# Nanobody substitutions against a GlcG/HbpS family protein

The target is a GlcG/HbpS family heme-binding protein from Neptunomonas.

Target sequence: MKQVTTKKAVLFLGCVLLSGLTFAKDLPTVEVLPIELAQKIAKAAYKNCVEQGATPSVSIVDQQGTLMYFQRGENAGPHSAKTSFRKAYTAATLKMPTSTFAAFVDMPKFSQLAKMGDDILLLTGGLPIINKSAVIGGIGISGAPSPELEEKCAADALASEFK

Starting nanobody, numbered sequentially: QVQLVESGGGLVQAGGSLRLSCAASGSTIRFSAYGWYRQAPGKQREVVATSLPEGLTDYADSVKGRFTISRDNDKNTVDLQMNNLKPEDTADYYCRADPYSRSRGLKSYWGQGTQVTVSS

In silico complex, binder last:
């Protein structure tokens, strides 16, 4: 036990150095969008669009584009569910509003982005869900009278529900 | 308030290199699409290079292979490395960014420009 105490003093200095060498001080962490927050955002976005006379489909995905929550009105159009998901997926995985592509229409060769995957959709109405320096998910809305209204519904919901 | 300030322009001999830098303030570029544009005297402004947050880039055919666009999220800068410069590259160069945040939404911003002159 005395040898352990002497080795403990050397091990303390060696453990500090070995802990600094073997300890991954910068192991990455991932913030996860909680399902309760996803539901609050989606319900607020839906309500915002209803207040403007729409009954859209609203999709929330995680940072990998996996569906977390979906809500639609009874009168939502027949294509709006899948479209809302693809907008959310695109915003989360490309880490920008899907309206960015309309804003950069004079950029050459952006049509190639549509070929990156089955779920990429370069239409306005998708927003990344951002916490500080990380995208933790995406929201997509389809089935409102205009894609600009869809984006506004989502943007206002993020502003009100994401404390 | 979002501001973009270009730097690195100047006079260079044909075949030479310049590095343009665009410093952003008032918003992070991490979630921004951005581009470099140029305008030669008497011509319309044209896109030179574009960058999206996930490292997706595209170039005008006239600069492909010679120019490289890059971003540094920590310094909040976007750069254009211009190699093998030609007299036809002479123009005012402008940075454009479309930053996004929950509070401002998506909005486009332009820098004031930096002049590049390539002598033969």
């Amino acid at each position: 036990m005395k040898q352990v105490t002497t080795k403990k003093a050397v091990l303390f200095l060696g453990c500090v150095l070995l802990s600094g060498l073997t300890f991954a001080k910068d192991l990455p962490t991932v913030e996860v969008l909680p399902i309760e927050l996803a539901q609050k955002i989606a319900k607020a976005a839906y309500k915002n669009c209803v207040e403007q006379g729409a009954t859209p489909s609203v999709s929330i995905v995680d940072q990998q584009g996996t569906l977390m929550y979906f809500q639609r009105g009874e009168n939502a159009g027949p294509h709006s569910a899948k479209t809302s998901f693809r907008k959310a997926y695109t915003a989360a995985t490309l880490k920008m509003p899907t309206s960015t592509f309309a804003a950069f229409v004079d950029m050459p060769k952006f049509s190639q982005l549509a070929k990156m995957g089955d779920d990429i959709l370069l239409l306005t109405g998708g927003l990344p869900i951002i916490n500080k320096s990380a995208v933790i998910g995406g929201i997509g809305i389809s089935g409102a009278p205009s894609p600009e209204l869809e984006e506004k519904c989502a943007a206002d919901a993020l502003a009100s529900e994401f404390k | 308030q979002v501001q973009l300030v270009e730097s690195g322009g100047g006079l260079v001999q044909a075949g030479g290199s310049l590095r343009l830098s665009c410093a952003a303030s008032g918003s992070t570029i991490r979630f921004s699409a951005y581009g470099w544009y140029r305008q030669a005297p008497g011509k319309q402004r044209e896109v030179v290079a574009t960058s999206l947050p996930e490292g997706l880039t595209d170039y005008a055919d006239s600069v492909k292979g010679r120019f490289t666009i890059s971003r540094d999220n920590d310094k909040n800068t976007v750069d254009l490395q211009m190699n093998n410069l030609k007299p036809e590259d002479t123009a005012d160069y402008y940075c454009r960014a479309d930053p996004y945040s929950r509070s401002r939404g998506l909005k486009s911003y332009w820098g004031q420009g930096t002049q590049v002159t390539v002598s033969s």

All structures and changes in binding here come from computation, not experiment.

## E54D

Predicted binding is weaker with E54D. In CDR2, E54 rests against target L94 and K95 and forms a salt bridge with the lysine. Aspartate keeps the charge but touches only L94, probably because it is too short to reach K95. The starting design remains the template.

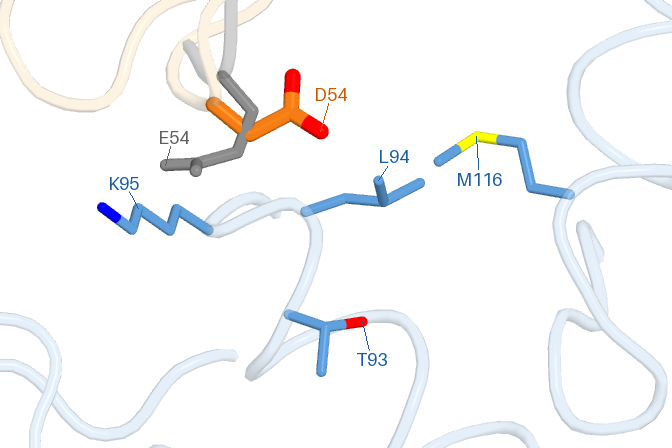
E54D beside target L94 and K95, with the old side chain gray, the new one orange and target residues blue. In every panel, a dashed line is a polar contact in that particular model; the text counts only contacts that most of the models share.

## L56P

L56P comes out ahead in the prediction and becomes the template. The CDR2 leucine only grazes target L94 and L113, whereas proline settles against L113, as binder L52 now does too. Proline restricts the backbone, which may hold the loop against this hydrophobic spot.

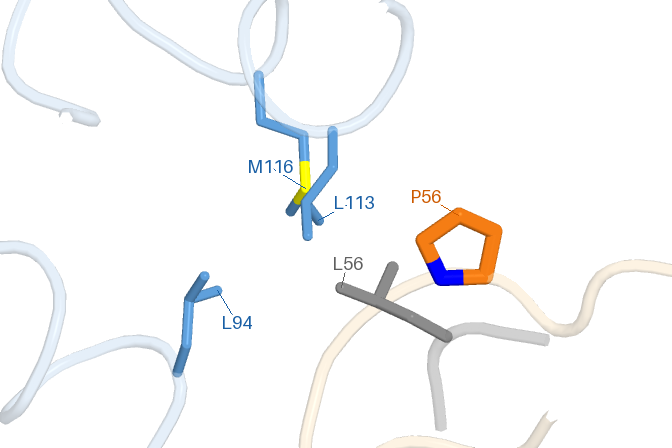
L56P with target L94, L113 and M116.

## P53R

P53R is far inferior by the score and is dropped. P53 in CDR2 lies against target M96, but the arginine variant has no reliable pose to inspect. Replacing a compact, rigid ring with a long, charged chain may disturb both the loop and its fit.

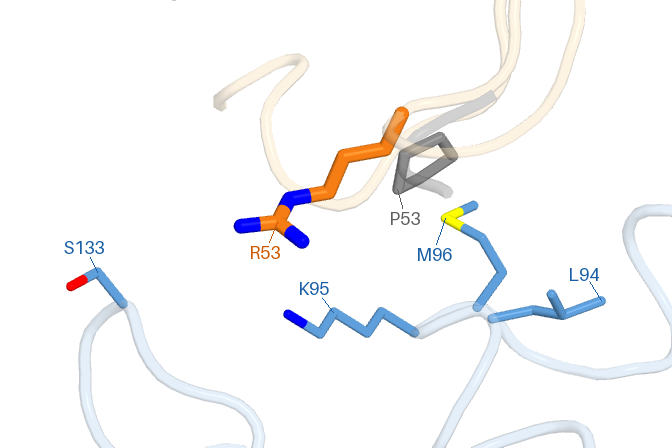
P53R near target K95 and M96.

## E54A/Y59M

This pair comes out about level, so the template stays. A54 loses the salt bridge but still touches target L94 and K95. Neither residue at CDR2 position 59 makes lasting contact, and binder L106 loses target P97. Set beside E54D, this suggests that contact with K95 matters more than charge pairing, though Y59M clouds the comparison.

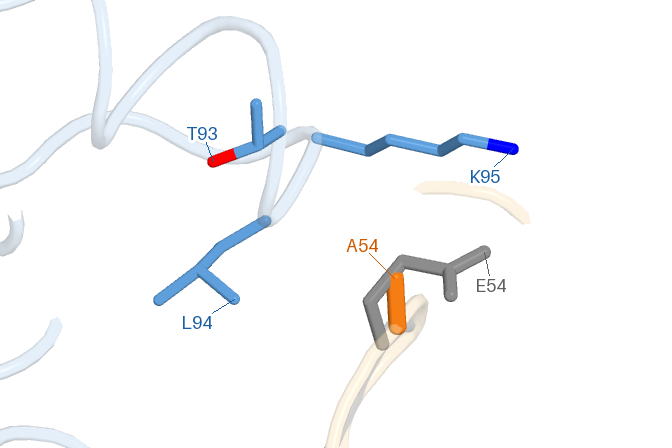
E54A with target T93, L94 and K95.

## P53L/L106Y

Predicted binding is much weaker with P53L/L106Y, which is discarded. In the template, P53 meets target M96, and L106 in CDR3 lies across target P97, S99 and T100. Both replacements are bulkier and might crowd these sites, but with no dependable pose, neither can be singled out.

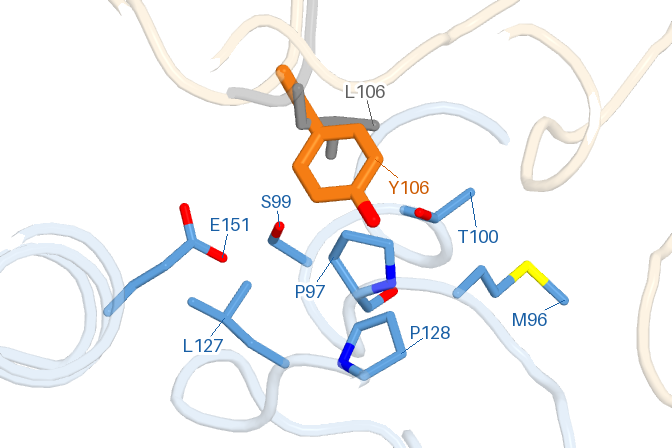
L106Y laid onto the earlier design's pose, near target P97, S99 and T100.

## Y59L/R96K/D98L/R102Y

This variant is superior by the score, and all four substitutions carry forward. In CDR3, Y102 keeps the arginine's hydrogen bond to the target's I130 backbone and its contacts with L158 and F162, adding packing against I130 and A159. L98 covers target A103 and F104, where aspartate met only F104.

K96 trades a hydrogen bond to the target's A103 backbone for contact with F104, and L59 just brushes target K109. Removing charges from these largely nonpolar patches plausibly helps, but no substitution can be credited alone.

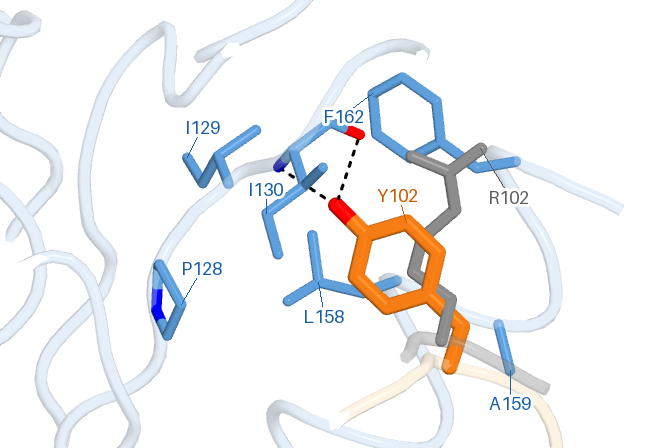
R102Y with target I130, L158, A159 and F162.

## Y100F

Y100F makes predicted binding stronger and joins the template. The CDR3 ring keeps target P97 and L127 but lets go of P128 and I130. Binder Y102 gains a hydrogen bond to the P128 backbone while losing its packing on I130, and binder L106 loses target T100. Removing the hydroxyl may let Y102 sit better along the target strand, despite the lost contacts.

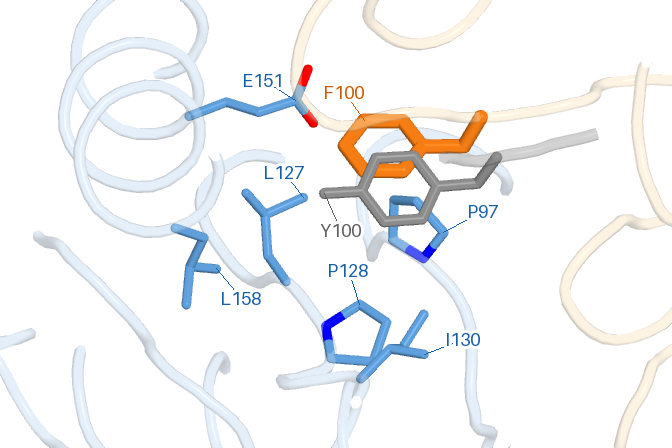
Y100F with target P97, L127, P128 and I130.

## R30P/L98R

R30P/L98R falls far behind in the prediction and is set aside. Proline in CDR1 loses the arginine's contact with target S133, while R98 keeps target F104 but loses A103. Binder F31 picks up target K95. A charge on the nonpolar helix face or a distorted CDR1 could each be responsible.

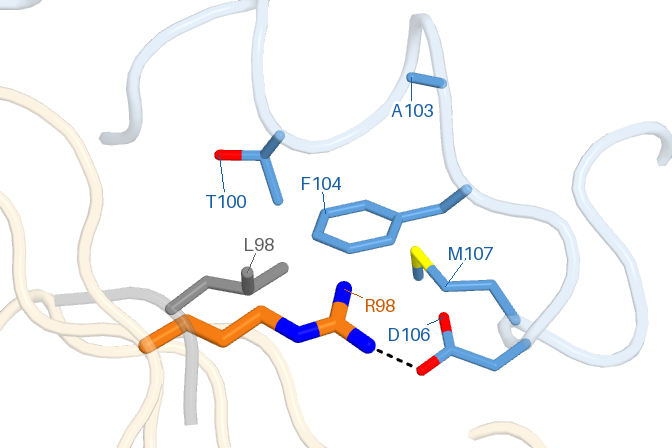
L98R near target T100, A103 and F104.

## L52Y

Predicted binding is essentially unchanged by L52Y, so leucine stays. Both CDR2 side chains contact target M96 and L113. Elsewhere, binder Y37, V47 and P56 gain target F104, D106 and Q112 respectively, while binder R30 loses S133 and D58 loses K109. The site seems to accept a ring without rewarding it.

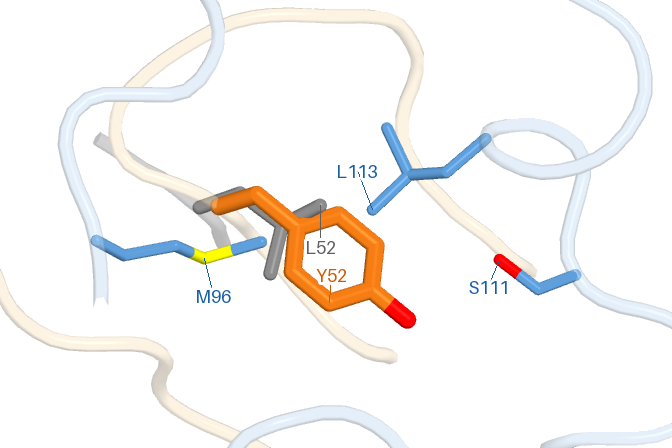
L52Y with target M96 and L113.

## S103R

By the score, S103R is about even with the template and is not kept. The CDR3 serine has no stable target contact, whereas arginine touches target A159 and hydrogen bonds to its backbone. The cost of ordering a flexible side chain may cancel that gain.

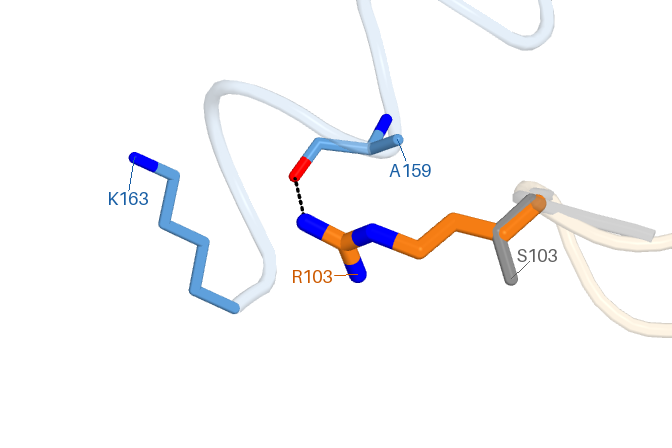
S103R near target A159 and K163.

## I29V

I29V makes little difference in the prediction, and the template stands. Neither side chain at this CDR1 position engages the target consistently, which fits the small effect of removing one carbon.

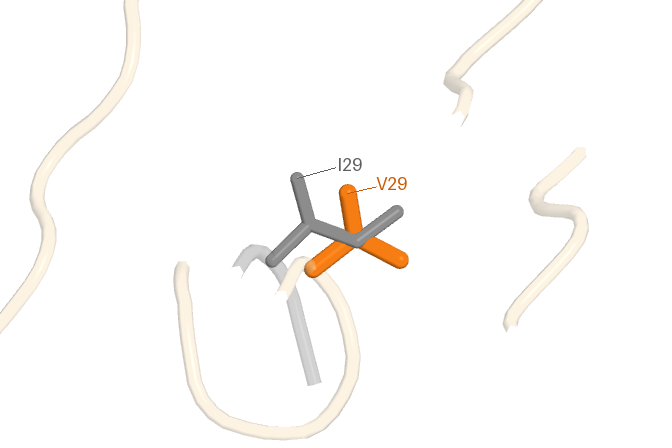
I29V, with no target residue close enough to draw.

## F31L

F31L is inferior by the score and goes no further. The CDR1 phenylalanine spans target I130, S133, A134 and V135, while leucine reaches only the first two. Binder R30 also loses target S133, and P53 loses target K95. In this pose, leucine appears to cover less surface with nothing to compensate.

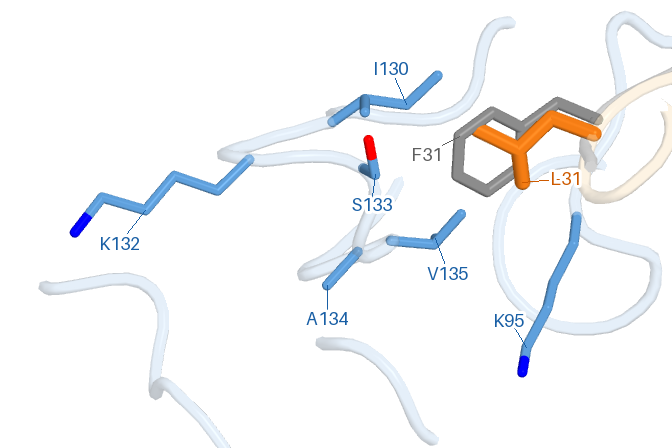
F31L with target I130, S133, A134 and V135.

## F31I/D58N

Predicted binding is stronger with F31I/D58N, the new template. I31 has no persistent target contact, but neighboring R30 now lies against target I130 and hydrogen bonds to the S133 backbone. In CDR2, N58 meets target M107, where aspartate met K109. Binder L106 regains target T100. Unlike leucine, beta-branched isoleucine may favor a CDR1 arrangement in which R30 takes over, though this variant cannot separate the two substitutions.

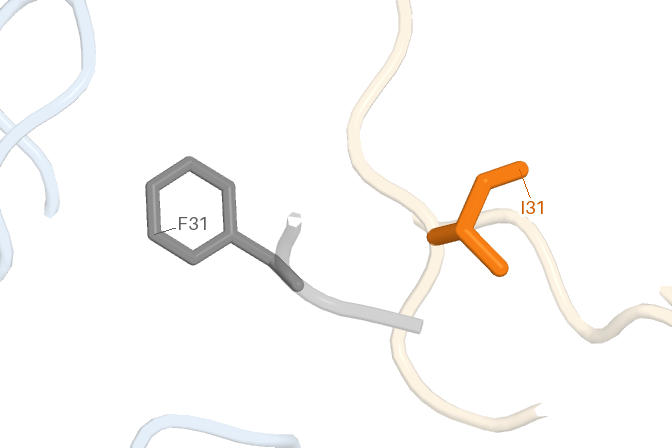
F31I with the old binder laid onto the new pose and no target residue close enough to draw.

## S32N/P53R/K96R/L98V

This combination comes out behind in the prediction and is not adopted. N32 in CDR1 makes firmer contact with target M96, and R96 hydrogen bonds to the target's A103 backbone. However, R53 only skims target K95 and M96, V98 exchanges target T100 for F104, and binder R30 moves its hydrogen bond from the target's S133 backbone to that of K95. P53R is a suspect, given its earlier result alone.

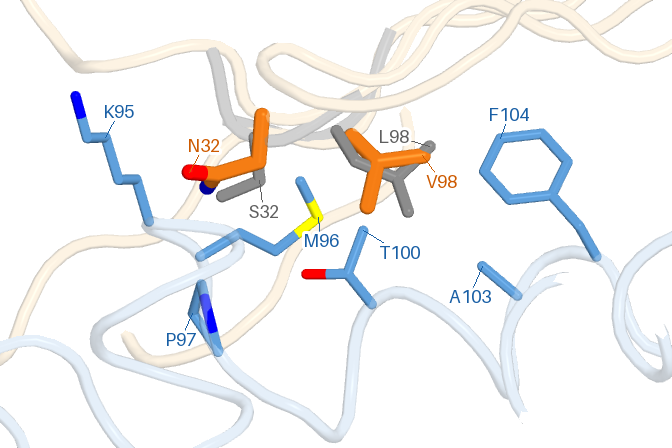
L98V and S32N with target M96, T100, A103 and F104.

## P53S/F100Y

P53S/F100Y is much inferior by the score, leaving the template in place. S53 keeps target M96 and hydrogen bonds to the K95 backbone. Y100 recovers target P128 and I130, but binder Y102 loses its hydrogen bond to P128, mirroring Y100F. Both the restored hydroxyl and the loss of proline's rigidity may contribute.

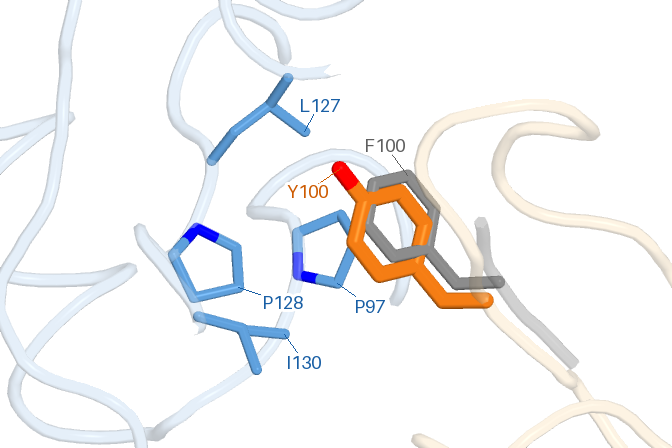
F100Y with target P97, L127, P128 and I130.

## K96P/L98N

With K96P/L98N, predicted binding is far weaker, so neither is retained. P96 loses the lysine's faint contact with target A103. Polar N98 merely brushes target T100, where leucine sat against T100 and A103, and binder L106 loses T100 too. CDR3 probably loses its hold on this helix, and proline may also bend the loop's base.

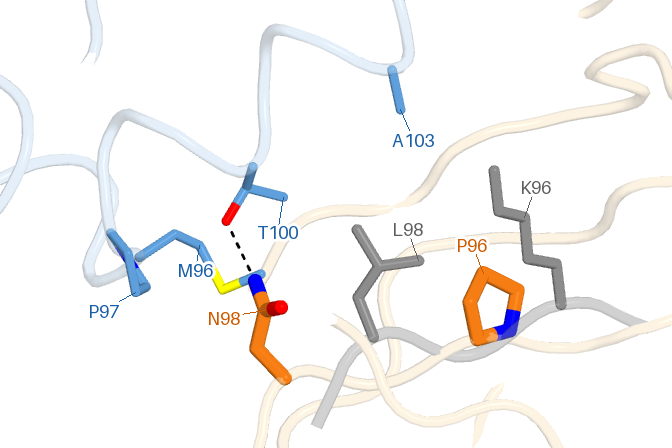
L98N and K96P near target T100 and A103.

## N58D

N58D ties roughly with the template in the prediction, so asparagine stays. Aspartate keeps target M107 and adds a salt bridge to K109, and binder L59 gains a backbone hydrogen bond to that lysine. The cost of shedding water may offset these bonds. This reversal also points to F31I as the main source of the earlier gain.

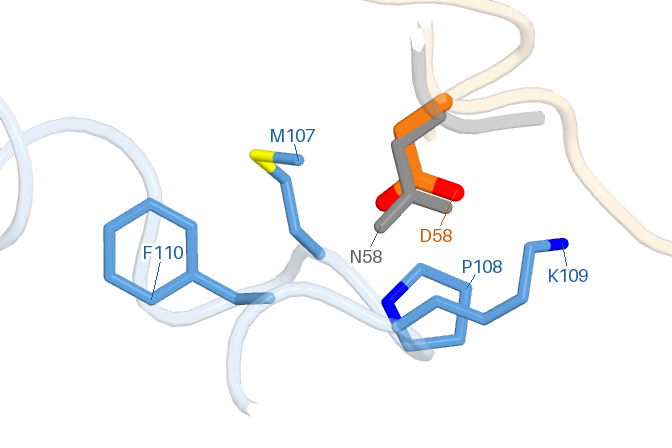
N58D with target M107 and K109.

## What this target wants from a binder

The best design carries F31I/L56P/D58N/Y59L/R96K/D98L/Y100F/R102Y. Its predicted binding is much stronger than the starting nanobody's, and its interface is modelled with confidence.

Final sequence: QVQLVESGGGLVQAGGSLRLSCAASGSTIRISAYGWYRQAPGKQREVVATSLPEGPTNLADSVKGRFTISRDNDKNTVDLQMNNLKPEDTADYYCKALPFSYSRGLKSYWGQGTQVTVSS

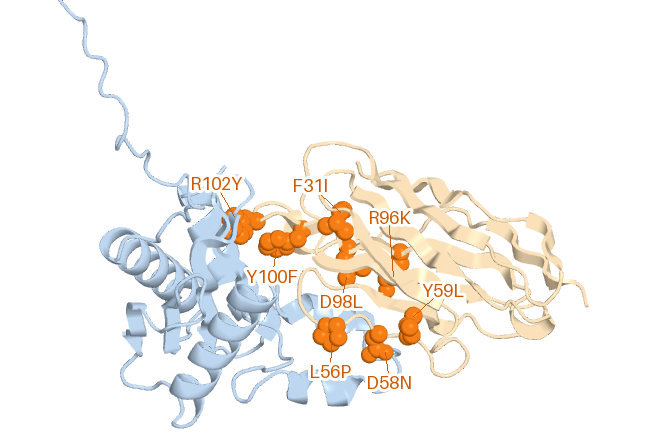
The final complex, with the target pale blue, the binder pale orange and side chains that differ from the start as orange spheres.

The predictions favor a largely hydrophobic CDR3: leucine at 98 on target T100 and A103, phenylalanine at 100 on P97 and L127, and tyrosine at 102 on L158, A159 and F162. Y102 also hydrogen bonds to the target backbone at P128 and I130. Among these, only phenylalanine at 100 is supported by a single substitution.

In CDR2, they favor prolines at 53 and 56, leucine or tyrosine at 52 against target M96, and a residue at 54 that contacts target K95. In CDR1, they favor isoleucine at 31, with R30 reaching target I130 and S133. Binder A33 and T50 cover target F104.

The predictions argue against aspartate at 54, leucine at 31 and the tyrosine hydroxyl at 100. Every variant that replaces P53 or L98 falls behind, though most carry other changes. Extra polar bonds from binder positions 58 and 103 bring no clear predicted gain.